The target is a bacterial CHRD domain-containing protein: MKRLILFAMLGCAPIAGAWAQTPNNEFIGNLRGANEVPALSTTAKGEFRSYVYNGTLRFKLSYGRLEGSVTQAHIHLGQPAVNGGIAVWLCSNMASPPTPPGVMPCPPAPATITGIITPNMVVGPAAQGLAPGEFNELIRSMLKGITYANVHSDLFPGGEARGKVNPP

The starting design was a 65-residue minibinder: GTILSVIVNRLADGSLEIIVDYEDDSDDDDPNDVNPPMSKNADGTYTFFFLFDDGDTSVTTVRPN

The site spanned the target's N-terminal strand (Lys2 to Ala8), a loop around Asn24, strand residue Phe27, the stretch from Val52 to Gly55, and a helical face from Asn136 to Lys144. All structures and binding effects described here were computed rather than measured. Every swap was made in the binder's working design, the best so far, beginning with a starting design that could not be placed reliably on the target.

## Variant 1: positions 51 and 55

Leu51 to Met in strand 4, with Gly55 to Tyr in strand 5, scored below the starting design. Neither complex was modelled reliably, so no contact could explain the drop. Both swaps were discarded.

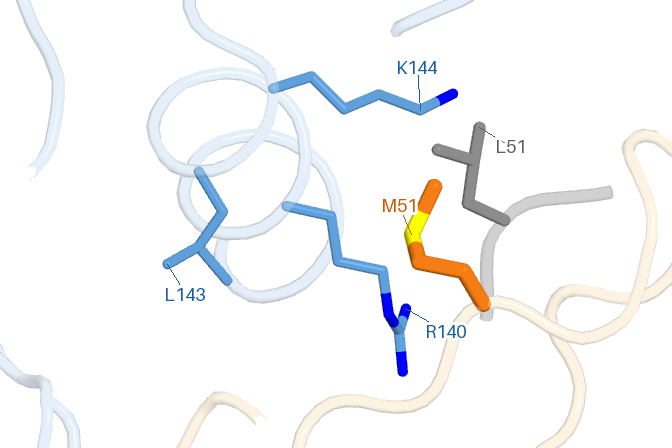
Leu51 to Met near target Arg140, Leu143 and Lys144, with the old side chain gray, the new one orange and target residues blue. Only one of the repeated predictions is pictured each time, with dashes for its possible hydrogen bonds; the description keeps to bonds found in a majority of the models.

## Variant 2: position 40

Lys40 to Met, in strand 3, left predicted binding about the same. Removing the charge while keeping a long side chain did not settle the binder on the target, and lysine stayed.

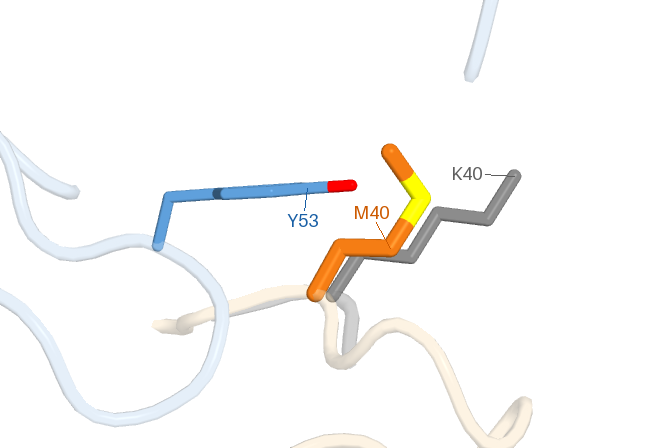
Lys40 to Met beside target Tyr53.

## Variant 3: positions 19 and 35

With Ile19 to Asn in strand 2 and Asn35 to Tyr in strand 3, the binder was predicted to bind worse. Asparagine generally suits a strand less well than isoleucine, but with the placement still uncertain, the cause was unclear. Neither swap was kept.

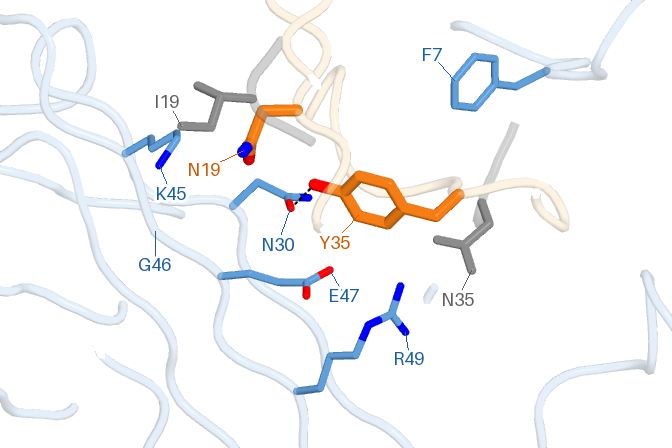
Asn35 to Tyr and Ile19 to Asn, with the old binder laid onto the new pose, near target Phe7, Asn30, Glu47 and Arg49.

## Variant 4: position 42

Ala42 to Ile, in the loop after strand 3, made little difference to the modelled interaction. The larger hydrophobic side chain brought no dependable binding mode, so the starting design remained in place.

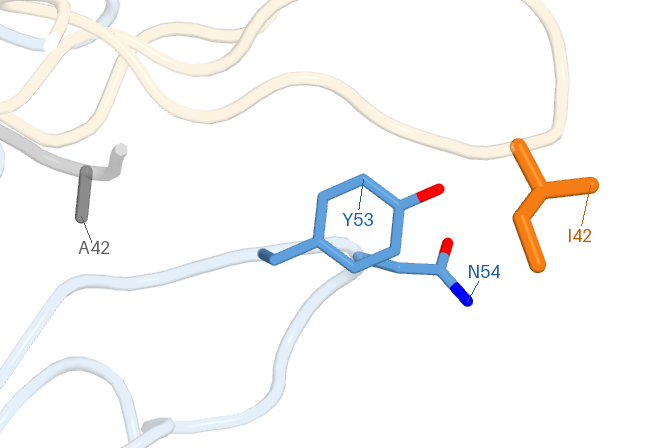
Ala42 to Ile near target Tyr53 and Asn54, with the old binder laid onto the new pose.

## Variant 5: positions 37 and 40

Pro37 to Thr and Lys40 to Gln, both in strand 3, were predicted to boost binding greatly. A well-defined complex appeared where there had been none. Thr37 hydrogen-bonded to target Asn24 and lay against it, Asn25 and Phe27. Gln40 rested on target Tyr53 and made a backbone hydrogen bond with Asn54.

Replacing proline frees a backbone NH and may have regularized the strand, while glutamine offers an uncharged arm to an aromatic ring. The credit could not be divided, and both swaps entered the working design.

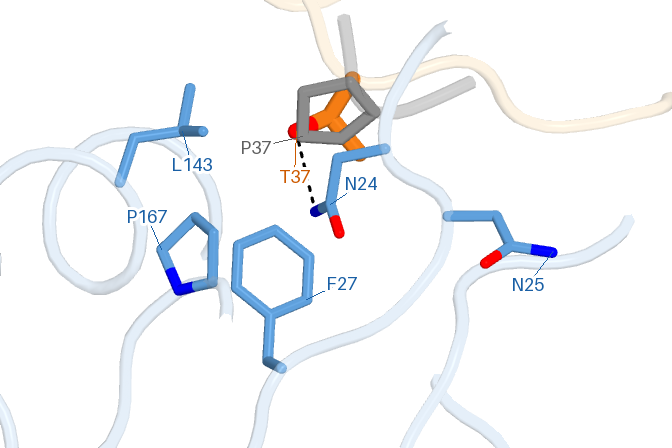
Pro37 to Thr among target Asn24, Asn25, Phe27, Leu143 and Pro167.

## Variant 6: positions 38 and 39

Met38 to Pro plus Ser39 to Lys, again in strand 3, scored far below the working design. Met38 had touched target Pro23 and paired its backbone with Asn24, while Ser39 had sat against target Val52. The variant no longer docked convincingly. Proline cannot donate a backbone hydrogen bond, and lysine may have been too long for the serine's place, so either could have been responsible. Both were rejected.

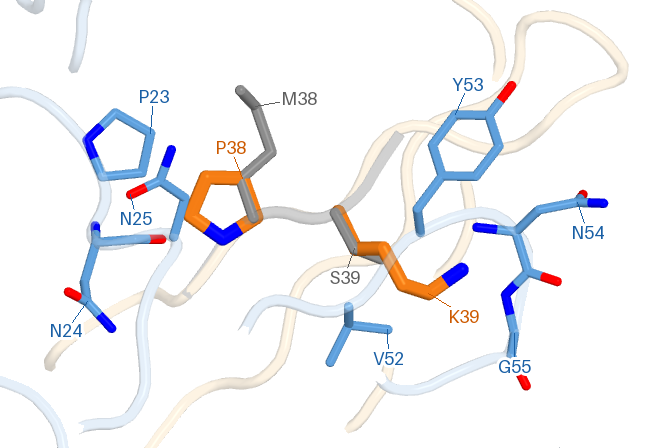
Met38 to Pro and Ser39 to Lys, laid onto the earlier design's pose, near target Pro23 to Asn25 and Val52 to Gly55.

## Variant 7: position 40

Gln40 to Arg made the modelled interaction weaker. Glutamine's contacts with target Tyr53 and Asn54 vanished, and arginine found no lasting partner. The binder also shifted, separating its Thr37 from target Asn24 and its Tyr22 from target Arg3. A longer, positively charged side chain apparently fitted this spot less well, and glutamine was retained.

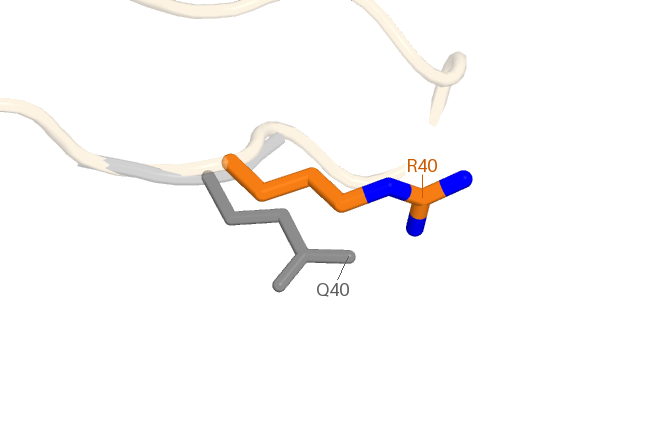
Gln40 to Arg, with the old binder laid onto the new pose and no target residue close enough to draw.

## Variant 8: positions 15 and 51

Combining Ser15 to Gln in strand 2 with Leu51 to Glu in strand 4 was predicted to diminish binding sharply. Ser15 had met target Met9, whereas glutamine only grazed Phe7 and Ala8. Leu51 had leaned on target Leu143, but glutamate held no contact. The binder moved, losing contacts with target Pro23 and Phe27 too. Putting a charge against a leucine was a plausible cause, though it was not tested alone. The pair was dropped.

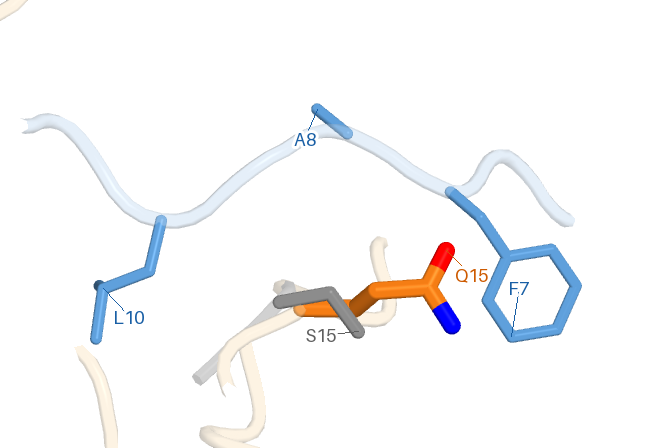
Ser15 to Gln near target Phe7, Ala8 and Leu10, with the old binder laid onto the new pose.

## Variant 9: position 37

After Thr37 to Val, the binder was predicted to bind more tightly. Valine has nearly the same shape, with a methyl replacing the hydroxyl. It gave up the hydrogen bond to target Asn24 but stayed against Asn24, Asn25 and Phe27, and also reached Leu143. Nonpolar contact thus seemed worth more here than that bond. Val37 was carried forward.

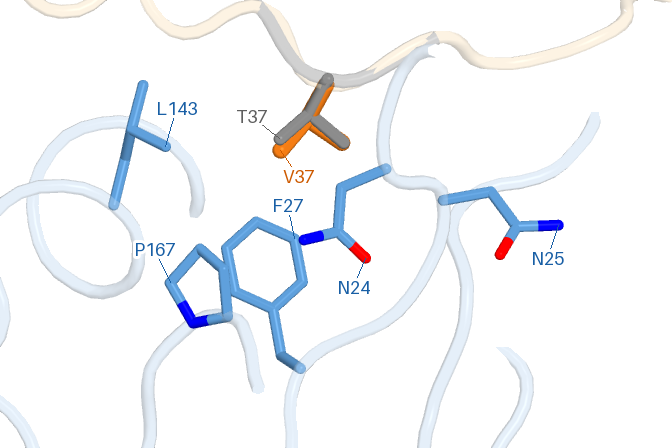
Thr37 to Val among target Asn24, Asn25, Phe27, Leu143 and Pro167.

## Variant 10: positions 18 and 22

The modelled interaction became much weaker with Ile18 to Glu and Tyr22 to Phe, both in strand 2. Ile18 had paired its backbone with target Leu6 and touched Leu6 and Pro23. Tyr22 had paired with target Lys2 and lain along Lys2 and Arg3.

Neither replacement kept a stable contact. The binder shifted, and its Leu16 lost backbone pairing with target Ala8, although its Ser39 gained a hydrogen bond to the backbone of target Asn54. A carboxylate in nonpolar surroundings may have undone the strand pairing, but the missing tyrosine hydroxyl could also have mattered. Neither swap survived.

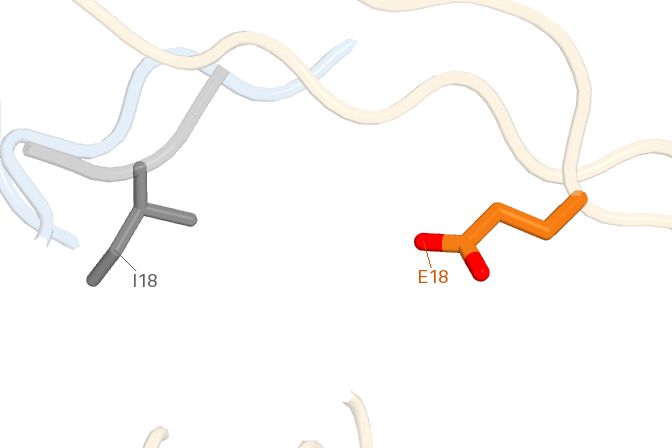
Ile18 to Glu, with the old binder laid onto the new pose and no target residue within drawing range.

## Variant 11: positions 37 and 41

Val37 to Gly together with Asn41 to Asp, both in strand 3, was predicted to bind far worse. Val37 had filled the space by target Phe27 and Leu143, and Asn41 had rested on target Asn54. Afterwards the binder had no reliable placement. Glycine removes the side chain and loosens a strand, which would fit the loss, but the new charge at 41 could not be excluded. The working design stood.

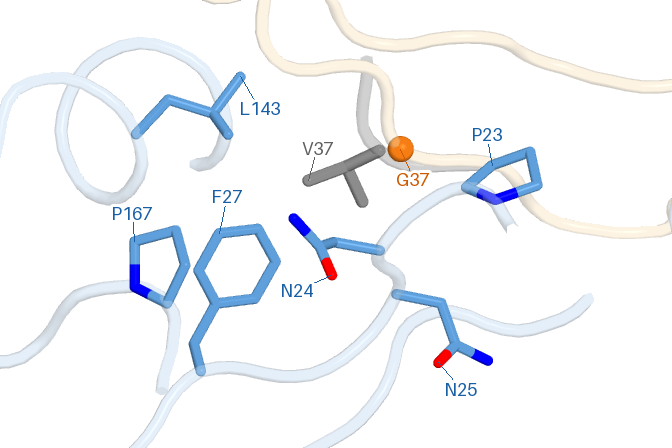
Val37 to Gly beside target Pro23, Asn24, Asn25, Phe27, Leu143 and Pro167.

## Variant 12: positions 35 and 58

Asn35 to Asp in strand 3 and Ser58 to Asn in strand 5 scored about level with the working design. Position 35 lost a marginal contact with target Leu143, and position 58 still only brushed target Arg140. Elsewhere, binder Ser39 gained a hydrogen bond to the backbone of target Tyr53, and binder Val59 reached target Asn136, while binder Val37 left target Asn24. Both swapped positions looked peripheral, and neither change was adopted.

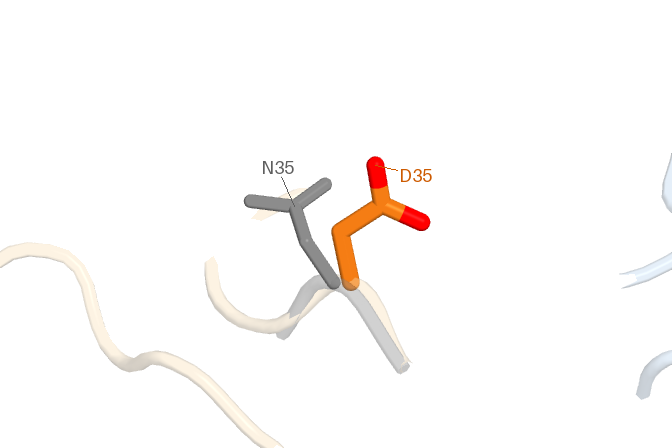
Asn35 to Asp, with no target residue near enough to be shown.

## Variant 13: position 58

Ser58 to Ala had no appreciable effect on predicted binding. Like serine and asparagine, alanine merely skimmed target Arg140, suggesting that the hydroxyl contributed little. Serine stayed.

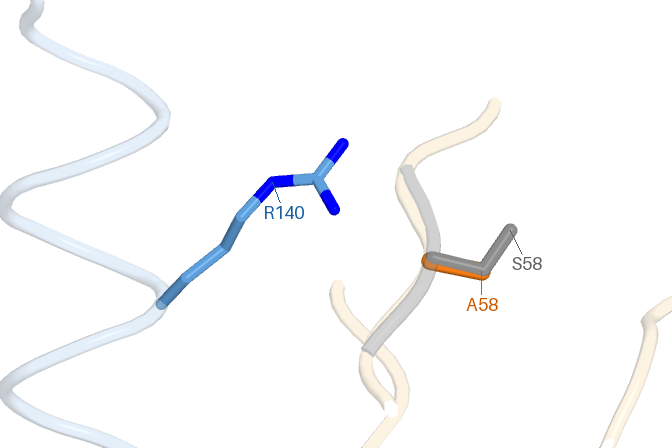
Ser58 to Ala near target Arg140.

## Variant 14: positions 22 and 59

With Tyr22 to Ala in strand 2 and Val59 to Thr in strand 5, the binder was predicted to bind more weakly. Ala22 kept the backbone bond to target Lys2 but lost the ring's contacts with Lys2 and Arg3. Thr59 traded valine's packing against target Arg140 for a hydrogen bond to it. Binder Asn32 and Val34 gained contacts with target Gln21 and Leu4, respectively. These gains apparently did not offset the lost packing at one or both positions, and the swaps were set aside.

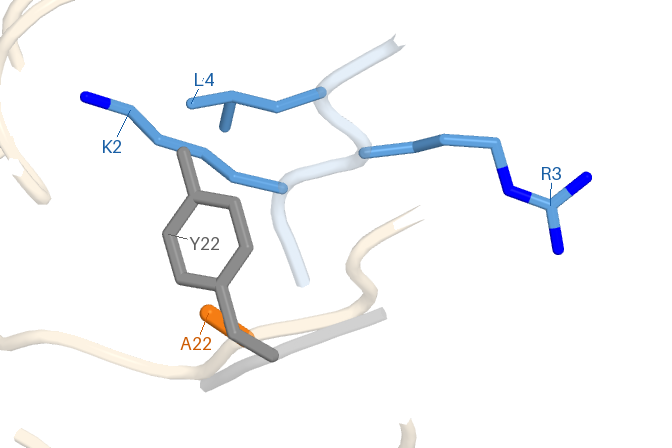
Tyr22 to Ala beside target Lys2, Arg3 and Leu4.

## Variant 15: positions 4 and 41

Leu4 to Met in strand 1, paired with Asn41 to Trp in strand 3, scored below the working design. Binder Leu4 had touched target Met1, and its replacement did not hold that contact. Trp41 covered target Gly55 as well as Asn54, but the broader contact brought no net benefit in this combination. Neither was retained.

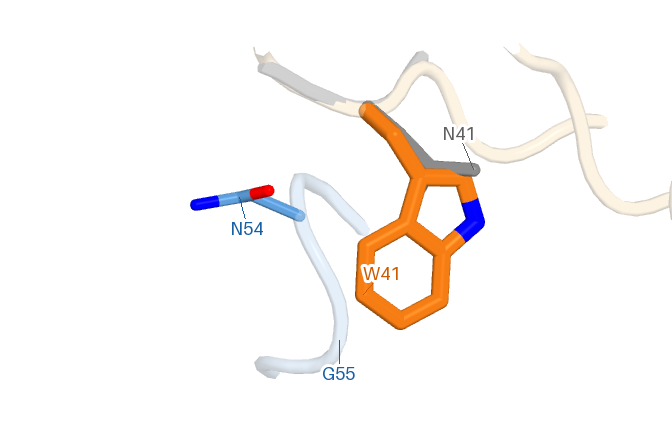
Asn41 to Trp beside target Asn54 and Gly55.

## Variant 16: positions 36 and 62

Pro36 to Val in strand 3, with Val62 to Ala in strand 5, was predicted to bind better. Val36 kept proline's contact with target Leu6 but lost its backbone hydrogen bond with target Asn24, and binder Ile18 parted from target Pro23. Position 62 had no persistent target contact before or after. The contacts did not explain the gain, though valine's preference for strands may have helped. Both swaps were kept.

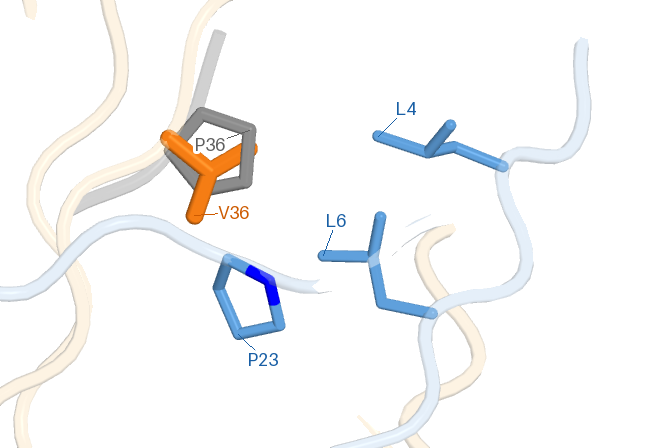
Pro36 to Val near target Leu4, Leu6 and Pro23.

## The final design

The best design carried Pro36 to Val, Pro37 to Val, Lys40 to Gln and Val62 to Ala. It scored far above the start, with a confidently modelled interface.

Its sequence was: GTILSVIVNRLADGSLEIIVDYEDDSDDDDPNDVNVVMSQNADGTYTFFFLFDDGDTSVTTARPN

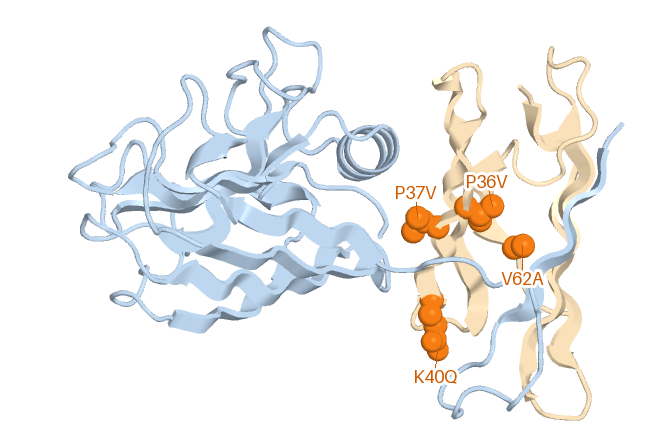
The final complex, with the target pale blue, the binder pale orange and side chains that differ from the start as orange spheres.

## What the target wants

The predictions favored a binder that engaged the target through two strands. Along strand 2, binder Leu16, Ile18, Val20 and Tyr22 paired their backbones with target Ala8, Leu6, Leu4 and Lys2, in designs with a nonpolar residue at 18 and tyrosine at 22. Acidic side chains complemented the target's basic N-terminus, with binder Asp21 bridging to Arg3 and binder Asp24 and Asp33 to Lys2, although these were never varied.

In strand 3, the best-supported preferences were valine over threonine at 37, against target Phe27, and glutamine over arginine at 40, against target Tyr53. Binder Met38 and Gln40 supplied backbone bonds to target Asn24 and Asn54. Hydrophobic binder residues Phe49, Leu51 and Val59 covered the target's helix, with binder Thr57 hydrogen-bonding to its Arg140. Position 58 tolerated each small side chain tried.

The models argued against proline at 36 to 38, glycine at 37, lysine at 39, glutamate at 18 or 51, and alanine at 22. These warnings all came from paired swaps, so they remain less certain than the single-swap comparisons at 37 and 40.